# Fitting a nanobody to HspR

An arginine juts from a helix of our target, the Actinomycetes protein HspR, a putative chaperone locus transcriptional regulator. Small alanines and a leucine follow it along the helix, and a patch of aspartates lies nearby.

Target sequence: MSPSDVDPAQGVYGISVAADLVGMDPQSLRAYERRGLLDPARTGGGTRRYSSDDLARLQRIGHLLAAGLNLAGIARVLELETENARLRAALELTQAADVKPPPRPDRPRATD

Starting nanobody: EVQLVESGGGLVQAGGSLRLFCAASGFTVSNYLTSWLRQAPGKRREWVALIDAQGRIDYADSVKDRFTISRDNAKNTVSLQMNSLKPEDTAIYFCARARKKYPSTSGRQEYYWGQGTQVTVSS

Here is the predicted structure of the unmutated complex.
Amino acid sequence: MSPSDVDPAQGVYGISVAADLVGMDPQSLRAYERRGLLDPARTGGGTRRYSSDDLARLQRIGHLLAAGLNLAGIARVLELETENARLRAALELTQAADVKPPPRPDRPRATD
Amino acid sequence: EVQLVESGGGLVQAGGSLRLFCAASGFTVSNYLTSWLRQAPGKRREWVALIDAQGRIDYADSVKDRFTISRDNAKNTVSLQMNSLKPEDTAIYFCARARKKYPSTSGRQEYYWGQGTQVTVSS
């Protein structure tokens, strides 16, 4: 994959921009963090920086709220999704014959 | 930048032990699922062990009870303690981090990979 792709875990957005992008108010983002529903990065000065992974998580939270769950139910669903992902990872990696290995980073080679 | 650097490989006698390290930079290792895989010459890549963000652990049957995965959050590393090594454990060992910080229930999980470290077990 091209190195031009931004790491989805890299914190890019401040809280006001992140909140605007997901259609939430900033106090909600802080409340979700306090409940452990997401864990944004911080700068050296302590300022929150939200990644595109954090935005996707916030959008997931919003979807679950719209489905009628309260925050306790959302925490439960997200915990179960994490466990499901772990079990699926073990299965997918056990089937590694179908997964193309990454190229090793090249050492300088003879030009050919 | 996301980097994973494996170290600790080398030559060891059968029955011996080695400890591999996966040093992470550009991210906090405890936020992600990290996996060890290995590839012997001429063989397909084989999954070895994983640890997720919650500290839950799984092992491939071939290494269960001999290998132990662990995480050191202070050093931002994941380790693989390999005991009772056999010649069939000879391989390049890679660590890989799941691409997403928060897991999804859909689609295949993508990974960032390290360069690998050679483990050679002589009989």

That arginine is Arg86, and it faces the nanobody's second binding loop, CDR2. Numbering is sequential along each chain, with no antibody scheme. All structures here are computed, as is every verdict on whether a mutation helps, harms or preserves binding; nothing is measured. Each step mutates the baseline, the best nanobody so far.

## The binding loops

What does Tyr102Gln + Ser106Lys do in CDR3?

Result: Predicted binding is far weaker. The baseline's Tyr102 rests against target Leu38, Asp53, Asp54 and Arg57, and hydrogen-bonds to Asp54 and the Asp39 backbone. Binder Ser106 only grazes the target. The mutant cannot be placed reliably, and losing the well-connected ring is the likelier cause, though neither mutation is tested alone.

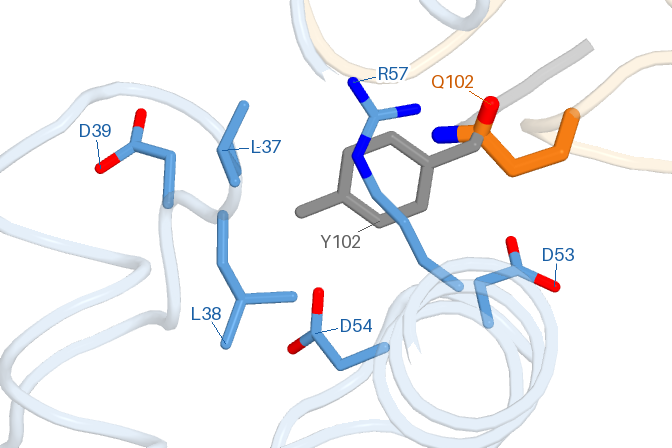
Tyr102Gln near target Leu38, Asp39, Asp53, Asp54 and Arg57, with the old side chain gray, the new one orange and target residues blue. Dashes in these pictures mark polar contacts in a single prediction; a bond that most other predictions lack is treated as absent in the text.

How does Ile57Leu + Gly107Arg fare?

Result: Predicted binding is essentially unchanged, and the baseline stays. Either side chain at binder position 57 merely brushes target Arg86. Binder Gly107 makes a backbone hydrogen bond to target Arg88 that its replacement loses, apparently at little cost.

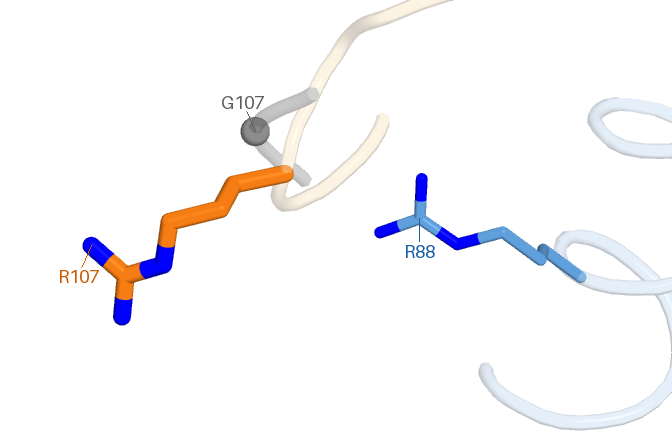
Gly107Arg beside target Arg88.

What happens with Arg56Trp in CDR2?

Result: The modelled interface holds about level, and the mutation is set aside. Binder Arg56 forms a salt bridge with target Glu83 but sits near the like-charged Arg86. Tryptophan lies against Arg86 without that repulsion, while the Glu83 bridge and one from binder Asp58 to Arg86 vanish. The gain and losses may cancel.

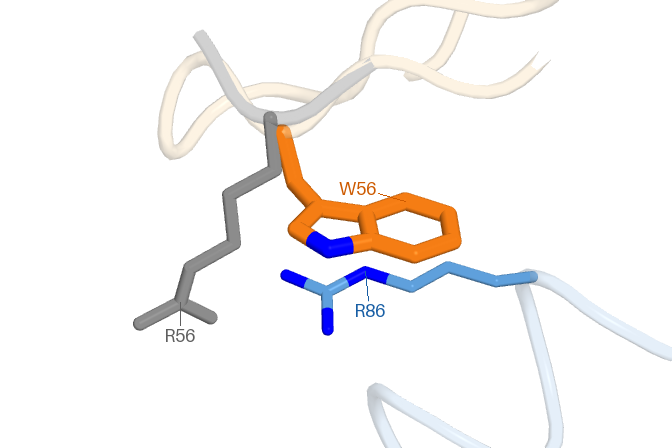
Arg56Trp at target Arg86, with the old binder overlaid on the new pose.

Does Asn31Thr in CDR1 make a difference?

Result: Predicted binding stays about the same, so Asn31 remains. It skims target Asp39, and threonine finds no lasting partner, leaving little to gain or lose.

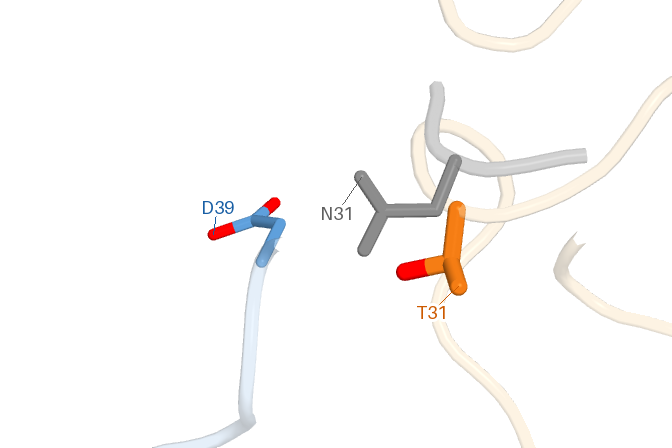
Asn31Thr near target Asp39.

What about Arg56Trp + Arg99Glu, spanning CDR2 and CDR3?

Result: Predicted binding is stronger, and the pair enters the baseline. Trp56 again meets target Arg86, while Glu99 gives up the old contact with target Pro8. The nanobody shifts, its Asn31 reaching target Ala9 and its Trp47 backbone bonding to target Thr94, as some other contacts lapse.

Since Arg56Trp alone is neutral, Arg99Glu seems to matter, by itself or in partnership. Why is unclear, as the glutamate has no steady target contact.

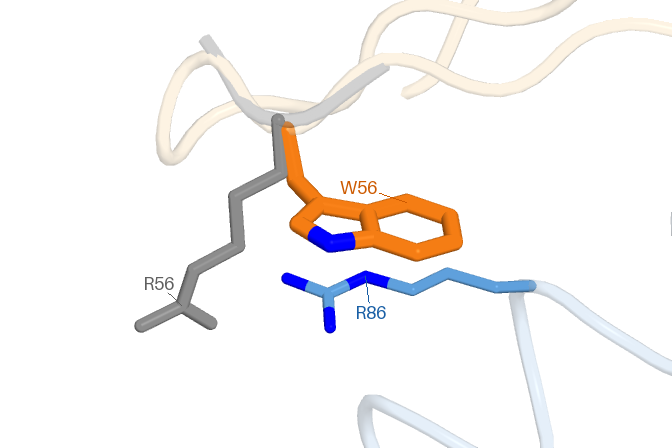
Arg56Trp against target Arg86, with the old binder superimposed on the double mutant's pose.

## The latter half of CDR3

How does the design respond to Tyr112Leu?

Result: The modelled interface improves, and Leu112 is kept. The tyrosine leans on Arg107 in the target's tail, whereas leucine has no regular partner. The benefit may be indirect: binder Phe27 now meets target Asp7, binder Tyr32 bonds to the target's Ala9 backbone, and the binder's Gln109 backbone regains a bond to target Glu92.

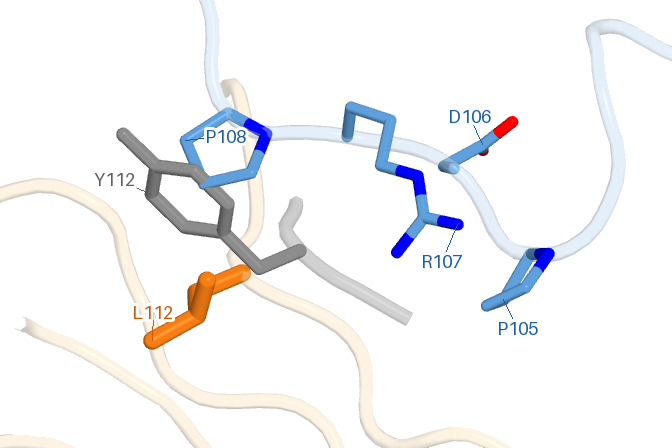
Tyr112Leu beside target Pro105, Asp106, Arg107 and Pro108.

Where does Gln109Thr + Leu112Tyr lead?

Result: This is expected to be a much weaker binder. Gln109 both touches and hydrogen-bonds to target Glu92, which the shorter, branched threonine hardly reaches. The restored Tyr112 makes no stable contact and undoes the previous step, so both mutations may contribute.

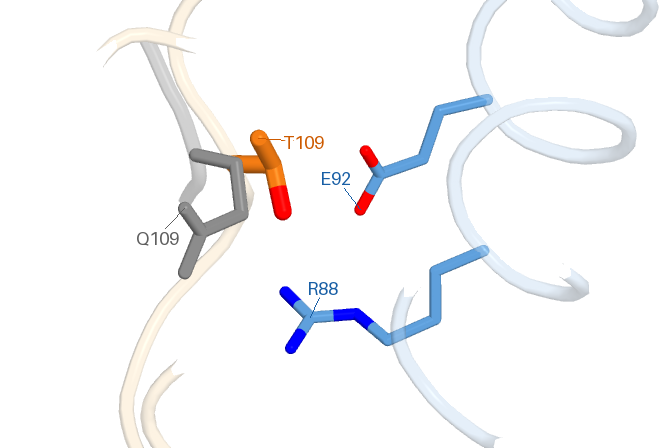
Gln109Thr near target Arg88 and Glu92.

What comes of Thr105Asn?

Result: Predicted binding is reduced. Asparagine keeps threonine's contact with target Glu81 and adds a hydrogen bond to target Asn84. Meanwhile, the bond to the target's Ala9 backbone passes from binder Tyr32 to Asn31. These contacts do not explain the decline, but they show that an added hydrogen bond need not pay off.

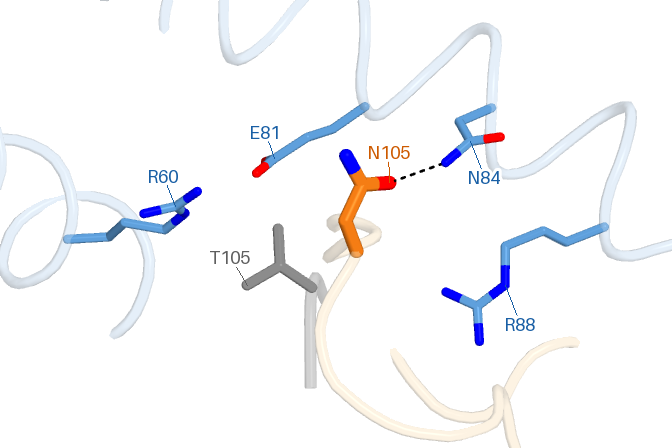
Thr105Asn among target Arg60, Glu81, Asn84 and Arg88.

How does Ser35Val + Tyr111Arg compare?

Result: The modelled interface deteriorates. Val35 in CDR1 settles against target Leu93, which serine barely reaches. Arg111 also touches Leu93, and replaces tyrosine's hydrogen bond to target Glu92 with a salt bridge. Both look reasonable locally, but the nanobody moves, separating its Phe27 from target Asp7 and its Leu50 from target Arg86. That rearrangement may outweigh the gains.

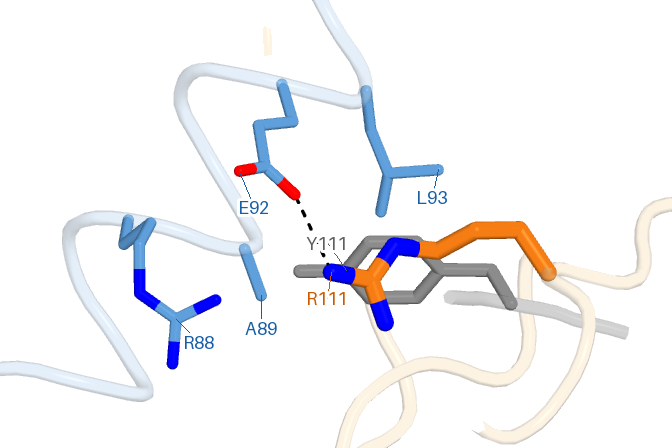
Tyr111Arg facing target Arg88, Ala89, Glu92 and Leu93.

And Tyr111Phe, which removes only a hydroxyl?

Result: Predicted binding is weaker, so Tyr111 stays. Phenylalanine still covers target Leu93 and adds contact with Ala89, but its ring cannot hydrogen-bond to target Glu92. The hydroxyl therefore seems useful, although that bond is not present in every model containing Tyr111.

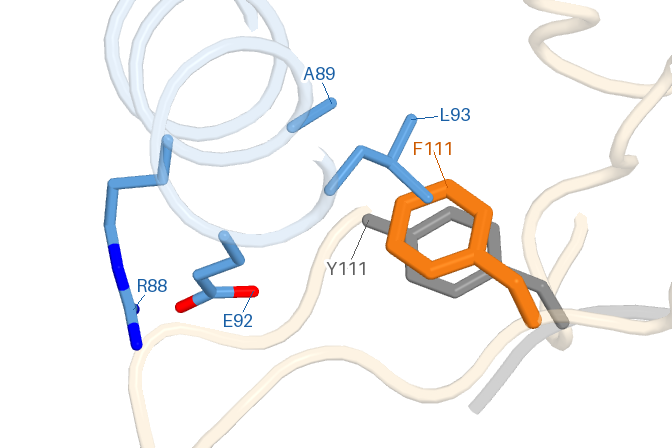
Tyr111Phe alongside target Arg88, Ala89, Glu92 and Leu93.

## Target Asp53 and the Arg86 helix

What follows from Gln54Ser + Lys100Arg?

Result: Predicted binding is improved, and both mutations join the baseline. The old residues scarcely engage the target. Now the compact Ser54 hydrogen-bonds to target Arg86, while Arg100 lies against target Pro8 and forms a salt bridge with Asp53, a pairing suited to arginine's broad, charged tip. Either or both could supply the gain.

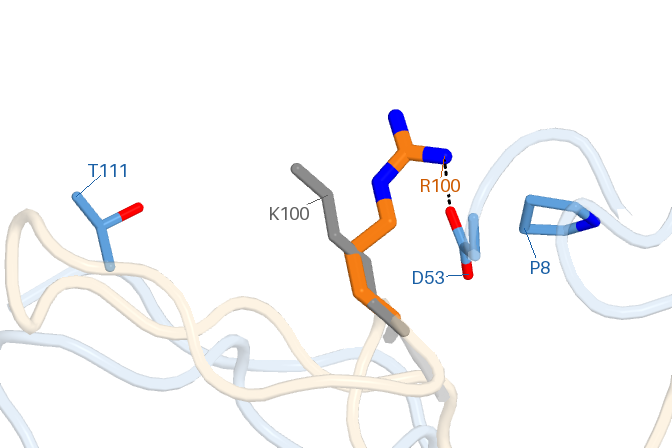
Lys100Arg with target Pro8, Asp53 and Thr111.

What does Arg100Leu do at the same spot?

Result: Predicted binding is sharply reduced. Leucine loses the packing against target Pro8 and the salt bridge to Asp53. A hydrocarbon side chain offers nothing to a carboxylate, which plausibly accounts for the drop.

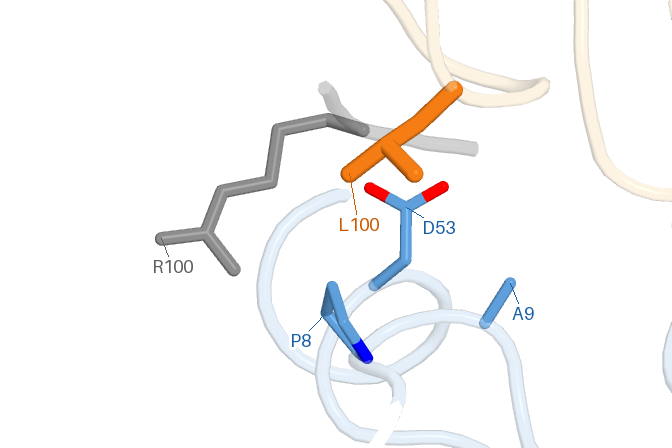
Arg100Leu near target Pro8, Ala9 and Asp53.

How does CDR2 take Leu50Asp + Ser54Asp?

Result: The mutant is expected to be a far weaker binder. It has no trustworthy pose, whereas the baseline holds target Arg86 through Leu50's packing and Ser54's hydrogen bond. Acids might seem natural partners for arginine, but these remove a nonpolar surface and may crowd negative charge around binder Asp52.

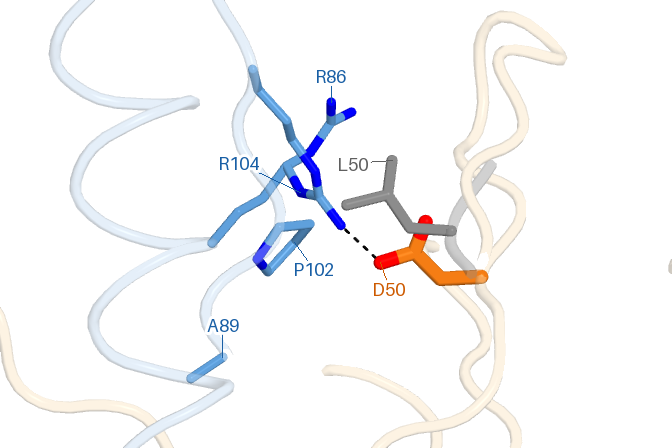
Leu50Asp with target Arg86, Ala89, Pro102 and Arg104.

What is the effect of Leu33Met + Tyr111Leu?

Result: The modelled interface deteriorates badly. Met33 keeps contact with target Arg86 but loses Ala89, and Leu111 touches target Glu92 and Leu93 without a ring or hydroxyl. The pose changes, detaching binder Trp47 from target Leu93 and Thr94. Shape appears to matter beyond hydrophobicity, though the blame cannot be divided between the mutations.

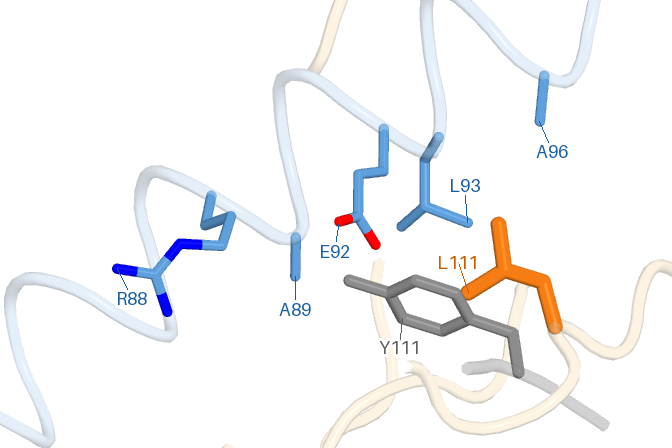
Tyr111Leu beside target Ala89, Glu92, Leu93 and Ala96.

How does Gly26Glu + Arg100Asn turn out?

Result: Predicted binding is roughly unchanged, and the baseline stands. Binder position 26 stays at the fringe of target Asp7. Asn100 loses target Pro8 but holds Asp53 with a hydrogen bond in place of the salt bridge. Set against leucine, this suggests that a neutral polar partner can suffice, provided Glu26 is not masking a loss.

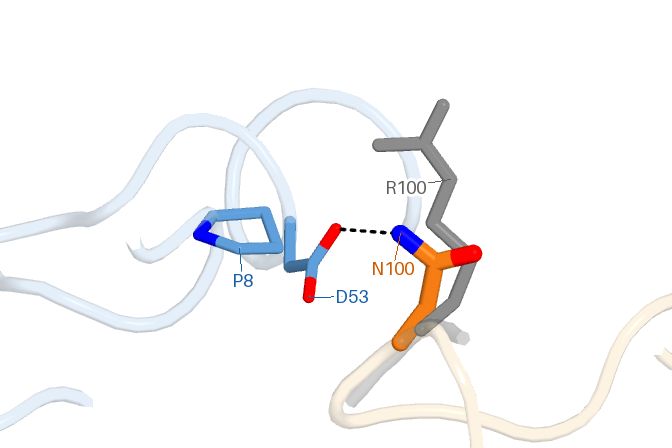
Arg100Asn next to target Pro8 and Asp53.

What does the charge reversal Asp52Lys bring?

Result: Predicted binding is much weaker. Binder Asp52 forms a salt bridge with target Arg86, and lysine would put two positive charges together there. Repulsion is the likely explanation, though the mutant's placement is too uncertain to read contacts from.

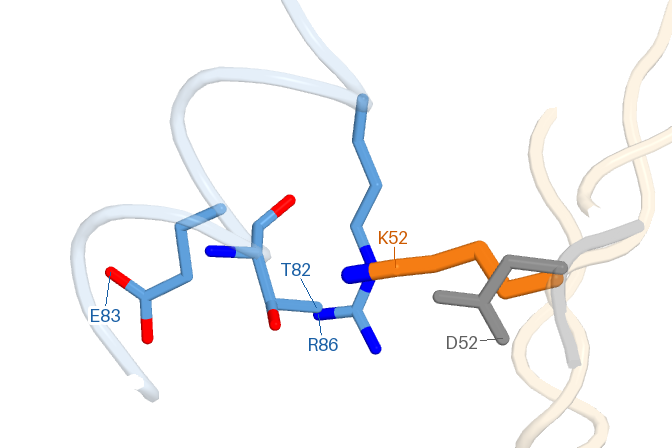
Asp52Lys near target Thr82, Glu83 and Arg86, with the variant laid onto the baseline's pose.

## The whole interface

The best design carries Gln54Ser + Arg56Trp + Arg99Glu + Lys100Arg + Tyr112Leu. Its interface is confidently modelled, and its predicted binding is far stronger than the starting nanobody's.

Final nanobody: EVQLVESGGGLVQAGGSLRLFCAASGFTVSNYLTSWLRQAPGKRREWVALIDASGWIDYADSVKDRFTISRDNAKNTVSLQMNSLKPEDTAIYFCARAERKYPSTSGRQEYLWGQGTQVTVSS

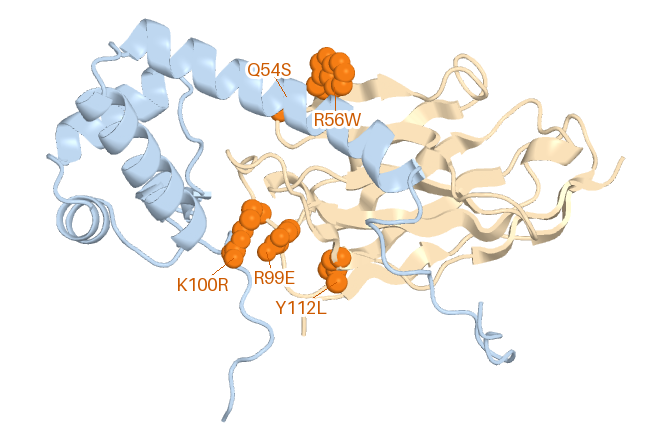
The final complex, with the target pale blue, the binder pale orange and side chains that differ from the start as orange spheres.

Around target Arg86, the predictions favor a mixed set of binder side chains: an acid at 52, a small hydrogen-bonding residue at 54, and packing from Leu33, Leu50 and Trp56. At the target's Asp53 and Asp54, they favor binder Tyr102, a polar residue at 100 that reaches Asp53, and, judging by contacts alone, Lys101. Target Leu93 is covered by the nanobody's framework and by position 111, where tyrosine fares best of the residues tried. Binder Thr105 is preferred to asparagine, while Glu99 and Leu112 appear to help indirectly.

The predictions argue against a positive charge at binder position 52, leucine at 100 and added acids at 50 and 54 together. Replacing Tyr102 or Gln109 also looks risky, though that evidence comes only from paired mutations.